# Reshaping a minibinder for a bacterial DUF3240 family protein

The target, a bacterial DUF3240 family protein: MKFLIITSVKEHEKDVLNLFKKAKITAFSDVDINGFKTNSAENLIDNWFSNSTDKIRSTLFFTFTEKEKIAVLLEAFKQFNQQKNLINPLRAIVLDVAQFI

The starting 92-residue minibinder: SLLKRKLEKKFRRRFKKFAKQVKKFEKVVKKVRKGASKKLMKKRARVLRKVHRHGKRARNVIKKFRANGLALPEKEYREFLELAFYADALAN

Predicted complex (target, then binder):
Amino acid sequence: MKFLIITSVKEHEKDVLNLFKKAKITAFSDVDINGFKTNSAENLIDNWFSNSTDKIRSTLFFTFTEKEKIAVLLEAFKQFNQQKNLINPLRAIVLDVAQFI
Amino acid sequence: SLLKRKLEKKFRRRFKKFAKQVKKFEKVVKKVRKGASKKLMKKRARVLRKVHRHGKRARNVIKKFRANGLALPEKEYREFLELAFYADALAN
């Protein structure tokens, strides 16, 4: 049993849902979040752009699933990032689950 | 989406104005390097302020993309960054 966390910009929310469907992930949760990136390329010339950090409207997903589905999903996310969005990638984190009920 | 297309058009308009000022600035910097004068240094400062103003306006559209959860247009964003870094190098 693994715990999977995924973040994406809001625009890609449906793409994540489609990838879940293809992997037969039938139970998951999402939450609206704001992403922040404090070391972006813009900040290297920040004296004339402004020092403010942009708020990135995003979605966090999480689910509990088996390692076999995780392997399929991670490959699909990697391909999506390569084809669709090198600047705004899907991010995925996999954690071991010690106990659950 | 209609919002994404609207912001893309706005970004292209802002980028065109920014690029025009960077080209003017490049020409002024090259003239200053051949021989500075009081008049030419005043022109350099004036054009640089326009570069900063139009660069900031284009950058603010990127902020709107992000605030609305829209994926940044990769090609246009990279071109904007490259031009901004070039302008910064010219200024220093």
């Amino acid at each position: 049993m693994k715990f999977l966390i995924i973040t994406s910009v809001k625009e890609h929310e449906k793409d994540v849902l489609n990838l879940f469907k293809k992997a037969k992930i039938t139970a998951f949760s999402d939450v609206d979040i704001n992403g922040f990136k404090t070391n972006s390329a813009e900040n290297l010339i920040d004296n004339w752009f402004s020092n403010s950090t942009d708020k990135i409207r995003s979605t966090l997903f999480f689910t509990f699933t088996e390692k076999e589905k995780i392997a399929v999903l991670l490959e699909a996310f990697k391909q999506f990032n390569q084809q669709k969005n090198l600047i705004n990638p899907l991010r995925a984190i996999v954690l071991d689950v010690a106990q659950f009920i | 989406s209609l919002l994404k297309r609207k912001l893309e058009k706005k970004f292209r308009r802002r980028f065109k104005k920014f690029a025009k000022q960077v080209k003017k600035f490049e020409k002024v910097v090259k003239k200053v390097r051949k021989g500075a004068s009081k008049k030419l240094m005043k022109k350099r400062a004036r054009v640089l302020r326009k570069v900063h103003r139009h660069g900031k306006r284009a950058r603010n559209v990127i902020k709107k993309f992000r605030a609305n959860g829209l994926a940044l247009p990769e090609k246009e964003y990279r071109e904007f960054l490259e031009l901004a870094f070039y302008a910064d190098a010219l200024a220093n």

The site on the target has a hydrophobic patch at W48 and F49, a strand running through D54 and I56, and two loops, one bearing E11 and the other L86 and I87. All structures and outcomes here are computed rather than measured, with binding changes reflecting how a model rates each variant's interface.

Each candidate is built on the running best and compared with it, and its replacements carry forward only if it takes over. Target residues are labelled as such; all others are the binder's.

## Candidate 1

Q: What does R59L/A71S do?

A: Predicted affinity is far lower, and the model cannot place the binder reliably. R59, on helix 2, lies against target F49 and forms salt bridges with target E42 and D54. Leucine cannot pair with those acids, a likely cost, though the loop replacement A71S is not tested separately.

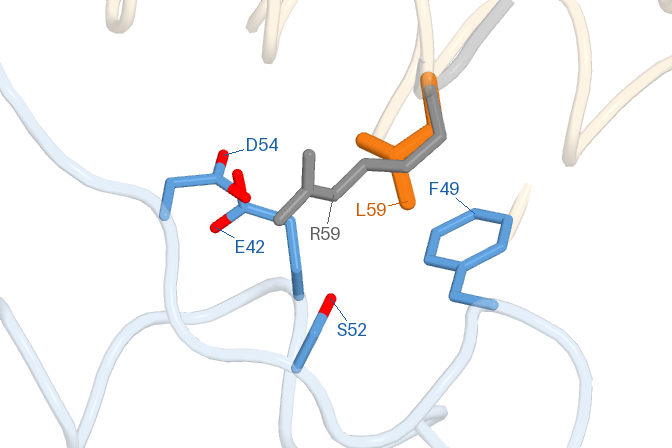
R59L overlaid on the earlier pose, with the old side chain gray, the new one orange, and target E42, F49 and D54 blue. Each close-up shows one of several predicted models, with close polar atoms joined by dashes; the description keeps to bonds found in a majority of the models.

## Candidate 2

Q: How does R66K/L70M fare?

A: The modelled interface deteriorates sharply, leaving no dependable pose. R66, on helix 2, pairs with target E42 and D54, while loop residue L70 only grazes target E11. Lysine keeps the charge but may not reproduce arginine's hydrogen-bonding geometry.

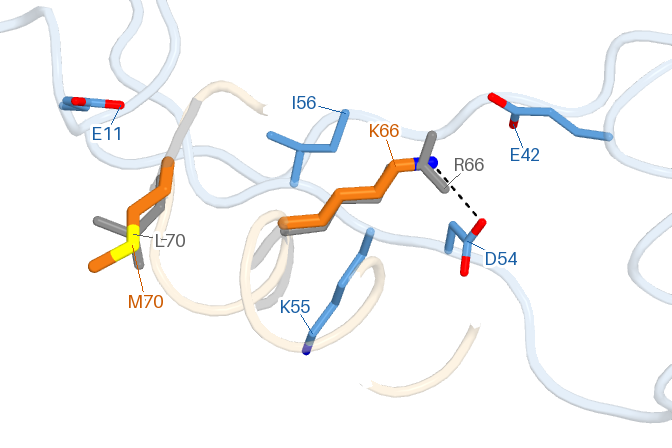
R66K/L70M with target E11, E42 and D54.

## Candidate 3

Q: What comes of R46E/A71S/E74P?

A: Predicted affinity is lower. Position 46, on helix 2, makes no consistent contact, and S71 retains the backbone hydrogen bond to target E11. The likelier cause is on helix 3, where proline gives up E74's packing against target L86 and I87.

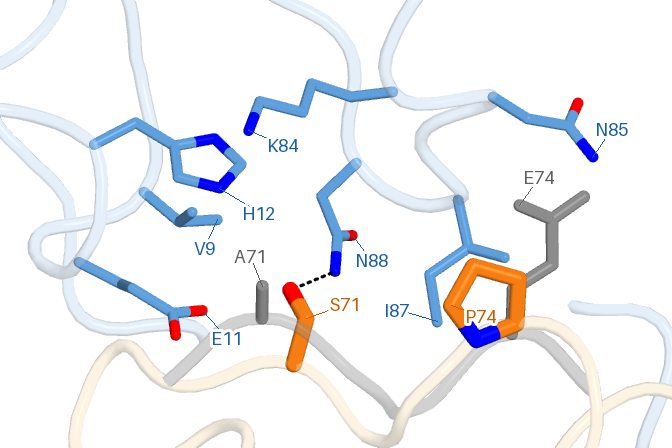
A71S/E74P with target E11, K84, N85 and I87.

## Candidate 4

Q: What about K63L/L72I?

A: The pair is expected to reduce affinity greatly, and the binder's placement becomes uncertain. K63, on helix 2, rests against target D54, and loop residue L72 against target I87. A hydrocarbon beside an acid, or branching nearer the loop's backbone, could be responsible.

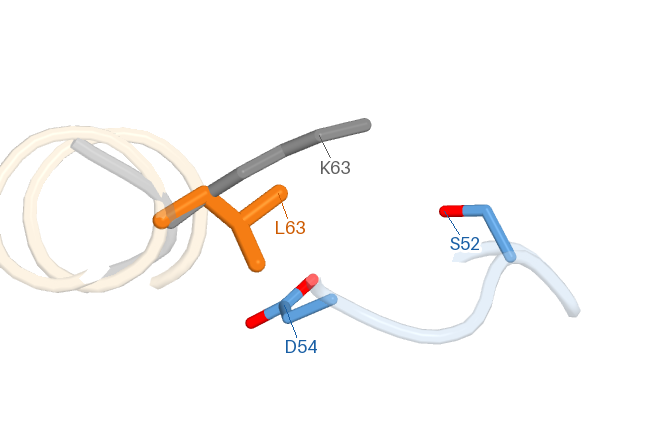
K63L overlaid on the earlier pose, with target S52 and D54.

## Candidate 5

Q: What follows from A67L/R78E/F80Y?

A: Predicted affinity is much lower, with no trustworthy pose. A67 (helix 2) and R78 (helix 3) only skim the target, whereas F80 (helix 3) meets target F49. Tyrosine's hydroxyl may be unwelcome in that nonpolar contact.

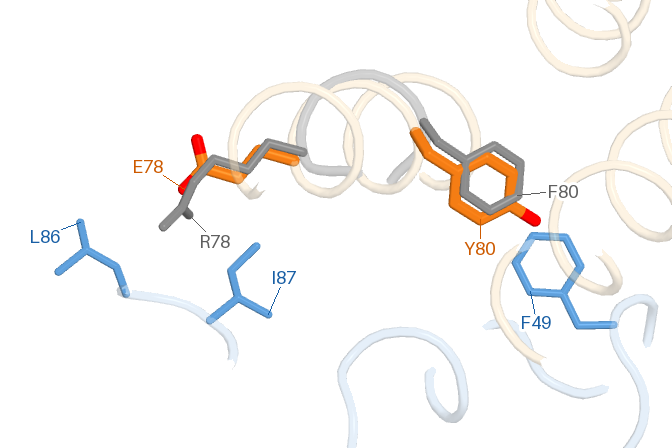
R78E/F80Y overlaid on the earlier pose, with target F49, L86 and I87.

## Candidate 6

Q: How does V51L/L72F/E74L fare?

A: The modelled interface improves, making this the running best. The longer L51, on helix 2, settles against target W48, which valine scarcely reaches. F72 keeps the contact with target I87 and adds a backbone hydrogen bond to it. L74 lies along target N85, L86 and I87, bonding to the backbone of the first. Added hydrophobic surface plausibly suits both patches, though no single replacement can take the credit.

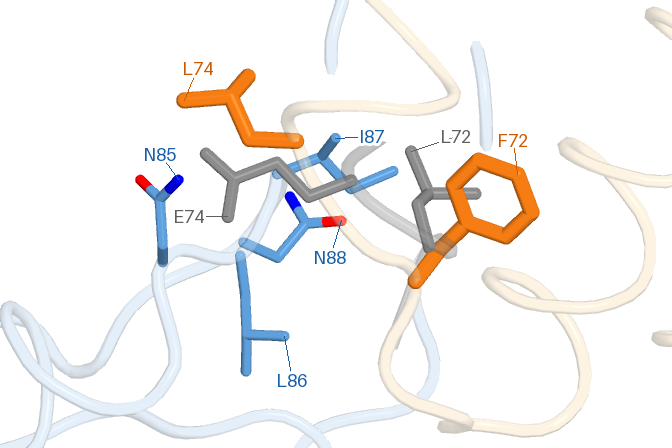
L72F/E74L with target N85, L86, I87 and N88.

## Candidate 7

Q: What does G55D/R59Q/R66K do?

A: Predicted affinity falls steeply, and the pose is unresolved. On helix 2, aspartate brings charge near target W48 and F49, while glutamine cannot form R59's salt bridges. Lysine may also miss R66's hydrogen bonds to target N39 and N88.

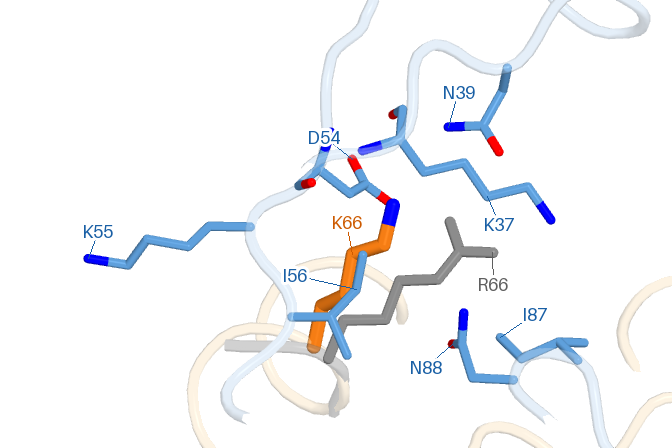
R66K overlaid on the earlier pose, with target K37, N39, D54 and N88.

## Candidate 8

Q: What about K4E/F80Y?

A: The modelled interface deteriorates badly, with no reliable placement. K4, on helix 1, forms a salt bridge with target E11, so glutamate probably turns attraction into repulsion. F80Y may also disturb the contact with target F49.

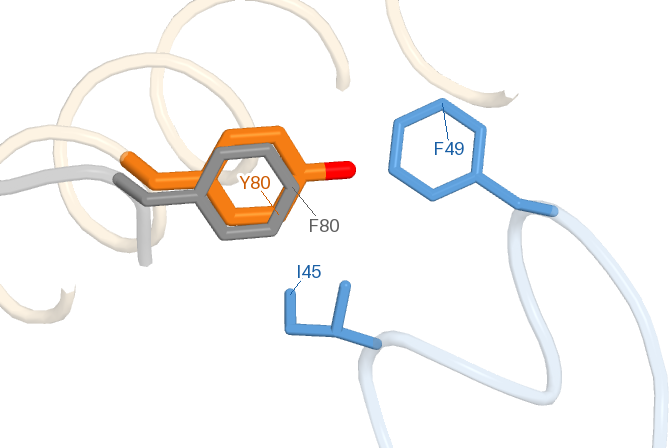
F80Y with target I45 and F49.

## Candidate 9

Q: What comes of G55L/K63Y?

A: Predicted affinity is far lower, and the new contacts are uncertain. Leucine could crowd target W48 and F49, while tyrosine removes a positive charge beside target D54.

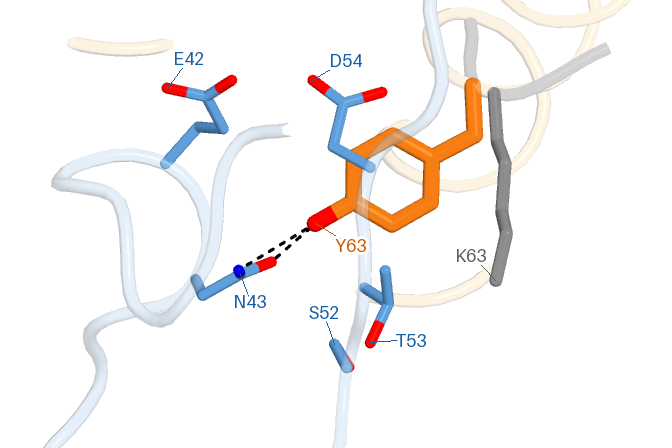
K63Y with target S52, T53 and D54.

## Candidate 10

Q: Where does R59K/K63F/L74E lead?

A: It is expected to reduce affinity greatly, and no clear pose emerges. Two replacements alter the basic side chains facing target D54, and the third returns an acid to the hydrophobic target L86 and I87. Any could contribute.

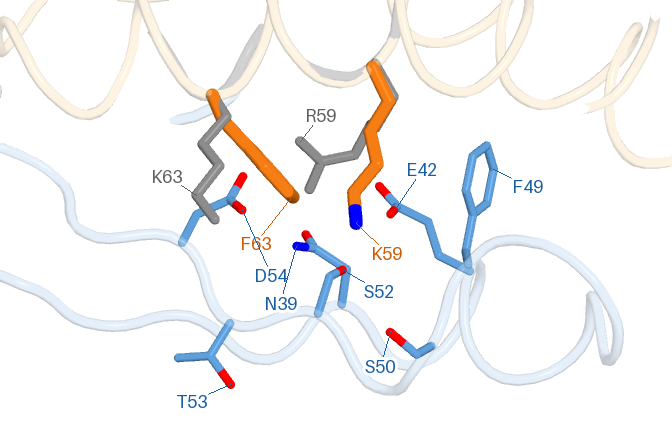
R59K/K63F overlaid on the earlier pose, with target E42, F49 and D54.

## Candidate 11

Q: What about R66Q/A71S?

A: Predicted affinity is higher, and this becomes the running best. Q66 trades the salt bridge with target D54 for a hydrogen bond, while keeping contacts with target I56, R57, I87 and N88. Being neutral, it probably also relieves repulsion from nearby target K37. Serine's hydroxyl adds a hydrogen bond to target E11 alongside the backbone one. Either replacement, or both, may drive the gain.

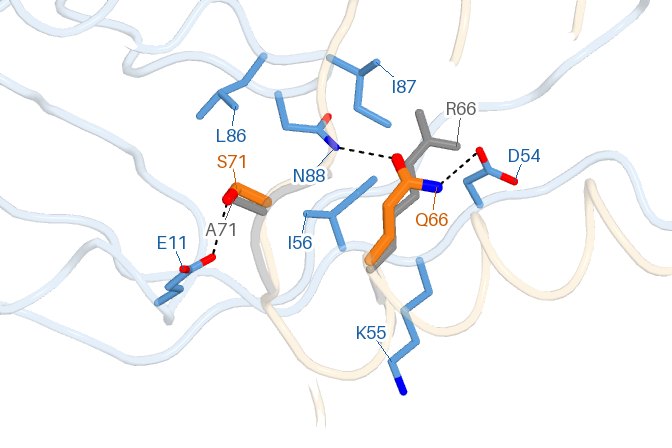
R66Q/A71S with target E11, D54, I87 and N88.

## Candidate 12

Q: How does K56R/F72L fare?

A: The modelled interface deteriorates markedly. Position 56, on helix 2, shifts from target W48 to target F49, and H52 loses its hydrogen bond to target W48. The smaller L72 hardly reaches target I87, and Q66 loses that contact too, suggesting both patches loosen.

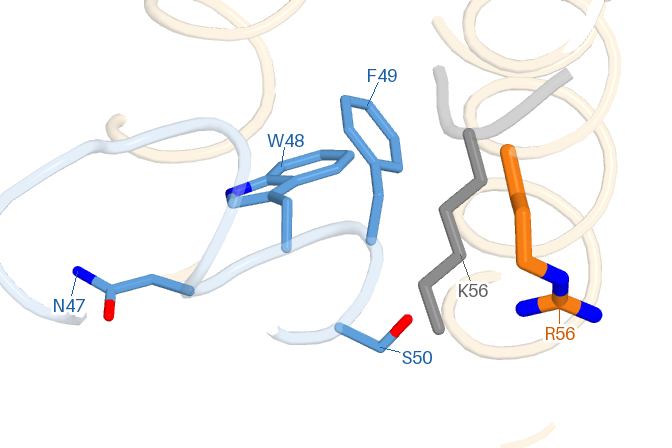
K56R with target W48 and F49.

## Candidate 13

Q: What does F72Q/D88E do?

A: Predicted affinity is much lower, without a credible pose. D88, on helix 3, only brushes target I45 and W48, so swapping the ring against target I87 for a polar amide seems the likelier problem.

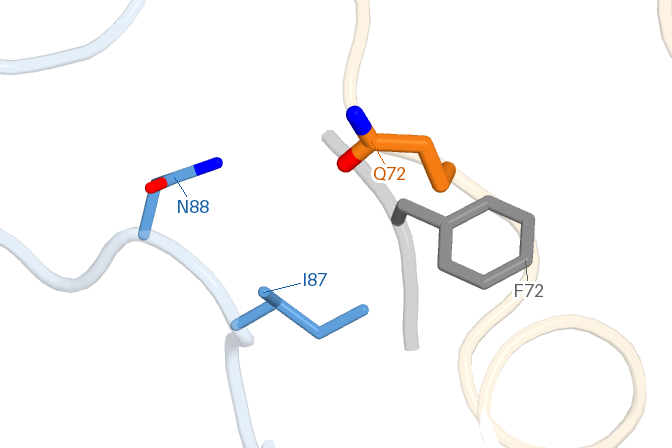
F72Q with target I87 and N88.

## Candidate 14

Q: What follows from K56R/Q66H/F72L?

A: These replacements are expected to reduce affinity sharply. R56 stays on target W48, and H66 preserves hydrogen bonds to target D54 and N88. However, positions 66, 72 and 74 all stop packing against target I87, and S71 loses its side-chain bond to target E11. The remaining hydrogen bonds apparently cannot compensate.

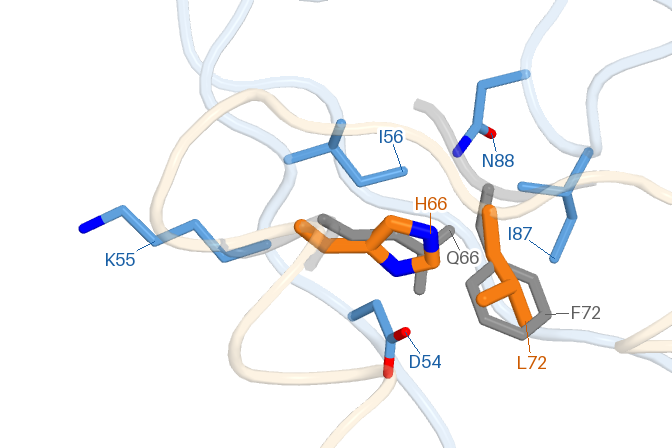
Q66H/F72L with target D54, I87 and N88.

## Candidate 15

Q: Where does F18L/Y77W/A84F lead?

A: The modelled interface deteriorates severely, leaving the placement in doubt. F18 (helix 1) and A84 (helix 3) touch target W48, and Y77 (helix 3) touches target I87. Shrinking one side chain and enlarging two may spoil the fit.

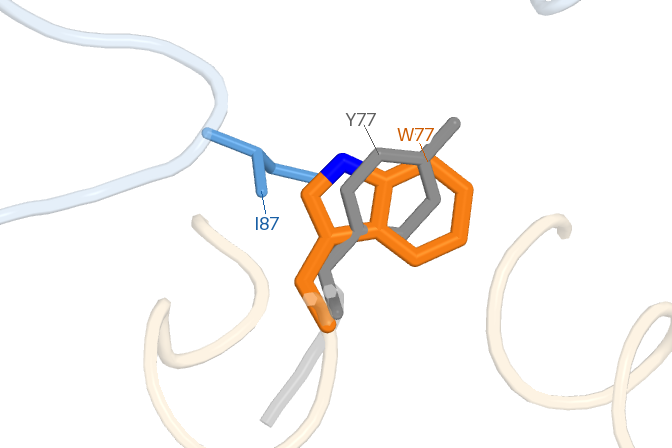
Y77W overlaid on the earlier pose, with target I87.

## Candidate 16

Q: What comes of G55F/F72M?

A: Predicted affinity is far lower. F55 gains contact with target W48 and F49, and M72 holds on to target I87. Yet H52's hydrogen bond and K56's packing with target W48 disappear, as does G69's backbone bond to target K10. The new ring may displace its neighbours.

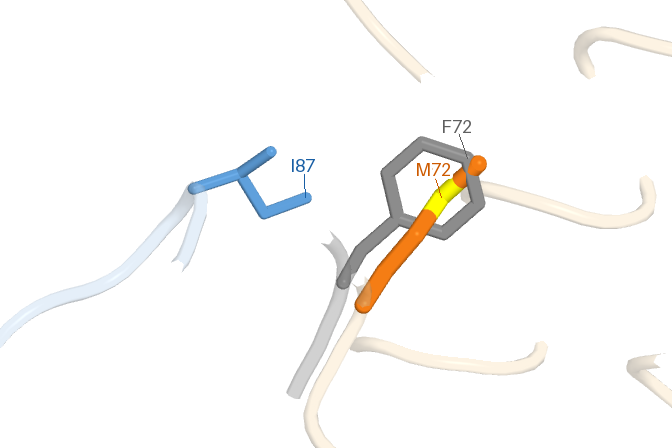
F72M with target I87.

## Candidate 17

Q: How does K56R/F72L/D88M fare?

A: Predicted affinity drops a long way, and the pose is unreliable. K56R/F72L again alters residues touching target W48 and I87. That pair is already costly in candidate 12, so methionine's own effect is unclear.

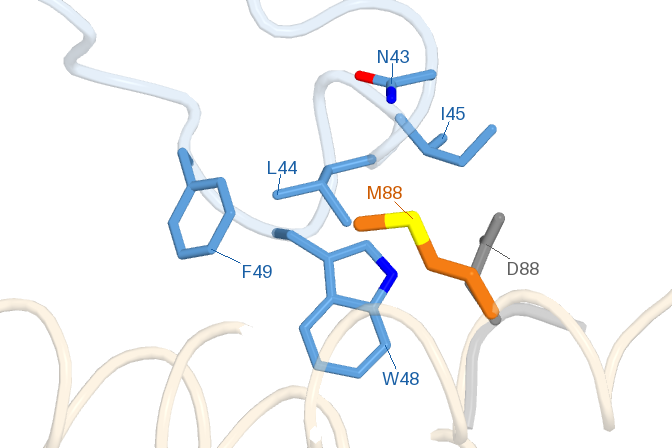
D88M overlaid on the earlier pose, with target L44, I45 and W48.

## Candidate 18

Q: What does R59S/K63E do?

A: The modelled interface deteriorates greatly. S59 hydrogen-bonds to the backbone of target W48 and F49 but forfeits the salt bridge to target D54. E63 puts a negative charge near that same acid, and Q66 loses hold of it, consistent with repulsion.

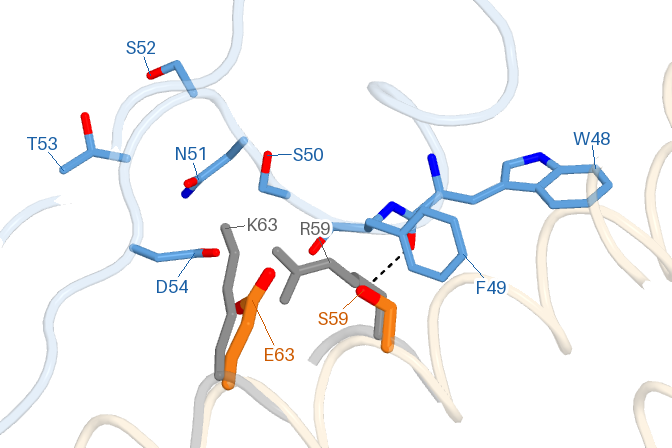
R59S/K63E with target W48, F49 and D54.

## The resulting design

Candidate 11 is the overall best, carrying V51L/R66Q/A71S/L72F/E74L, with predicted affinity far above the starting design's.

Its sequence: SLLKRKLEKKFRRRFKKFAKQVKKFEKVVKKVRKGASKKLMKKRARVLRKLHRHGKRARNVIKKFQANGLSFPLKEYREFLELAFYADALAN

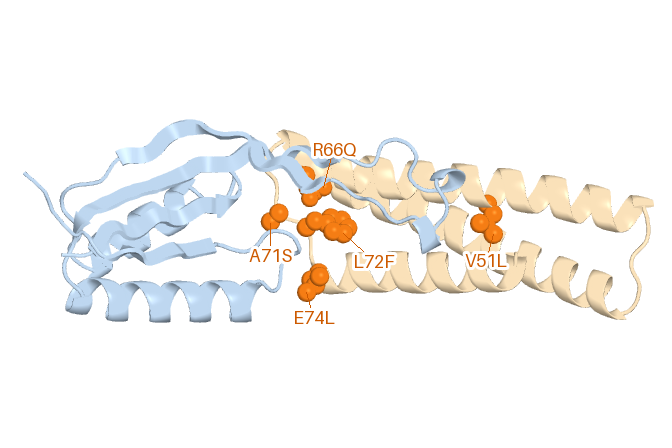
The final complex, with the target pale blue, the binder pale orange and side chains that differ from the start as orange spheres.

## What this target wants

The predictions favor hydrophobic cover on two patches: F18, L51, F80 and A84 around target W48 and F49, and F72, L74 and Y77 against target I87. Elsewhere they favor matched polar groups: positive R59 and neutral Q66 at target D54, and positive K4 and the hydroxyl of S71 at target E11.

Because replacements come in groups, lessons about single positions are inferences. Still, the predictions argue against placing acids opposite target E11 or D54, replacing R59, enlarging G55, putting proline at 74, or trading F72 for a smaller or polar side chain.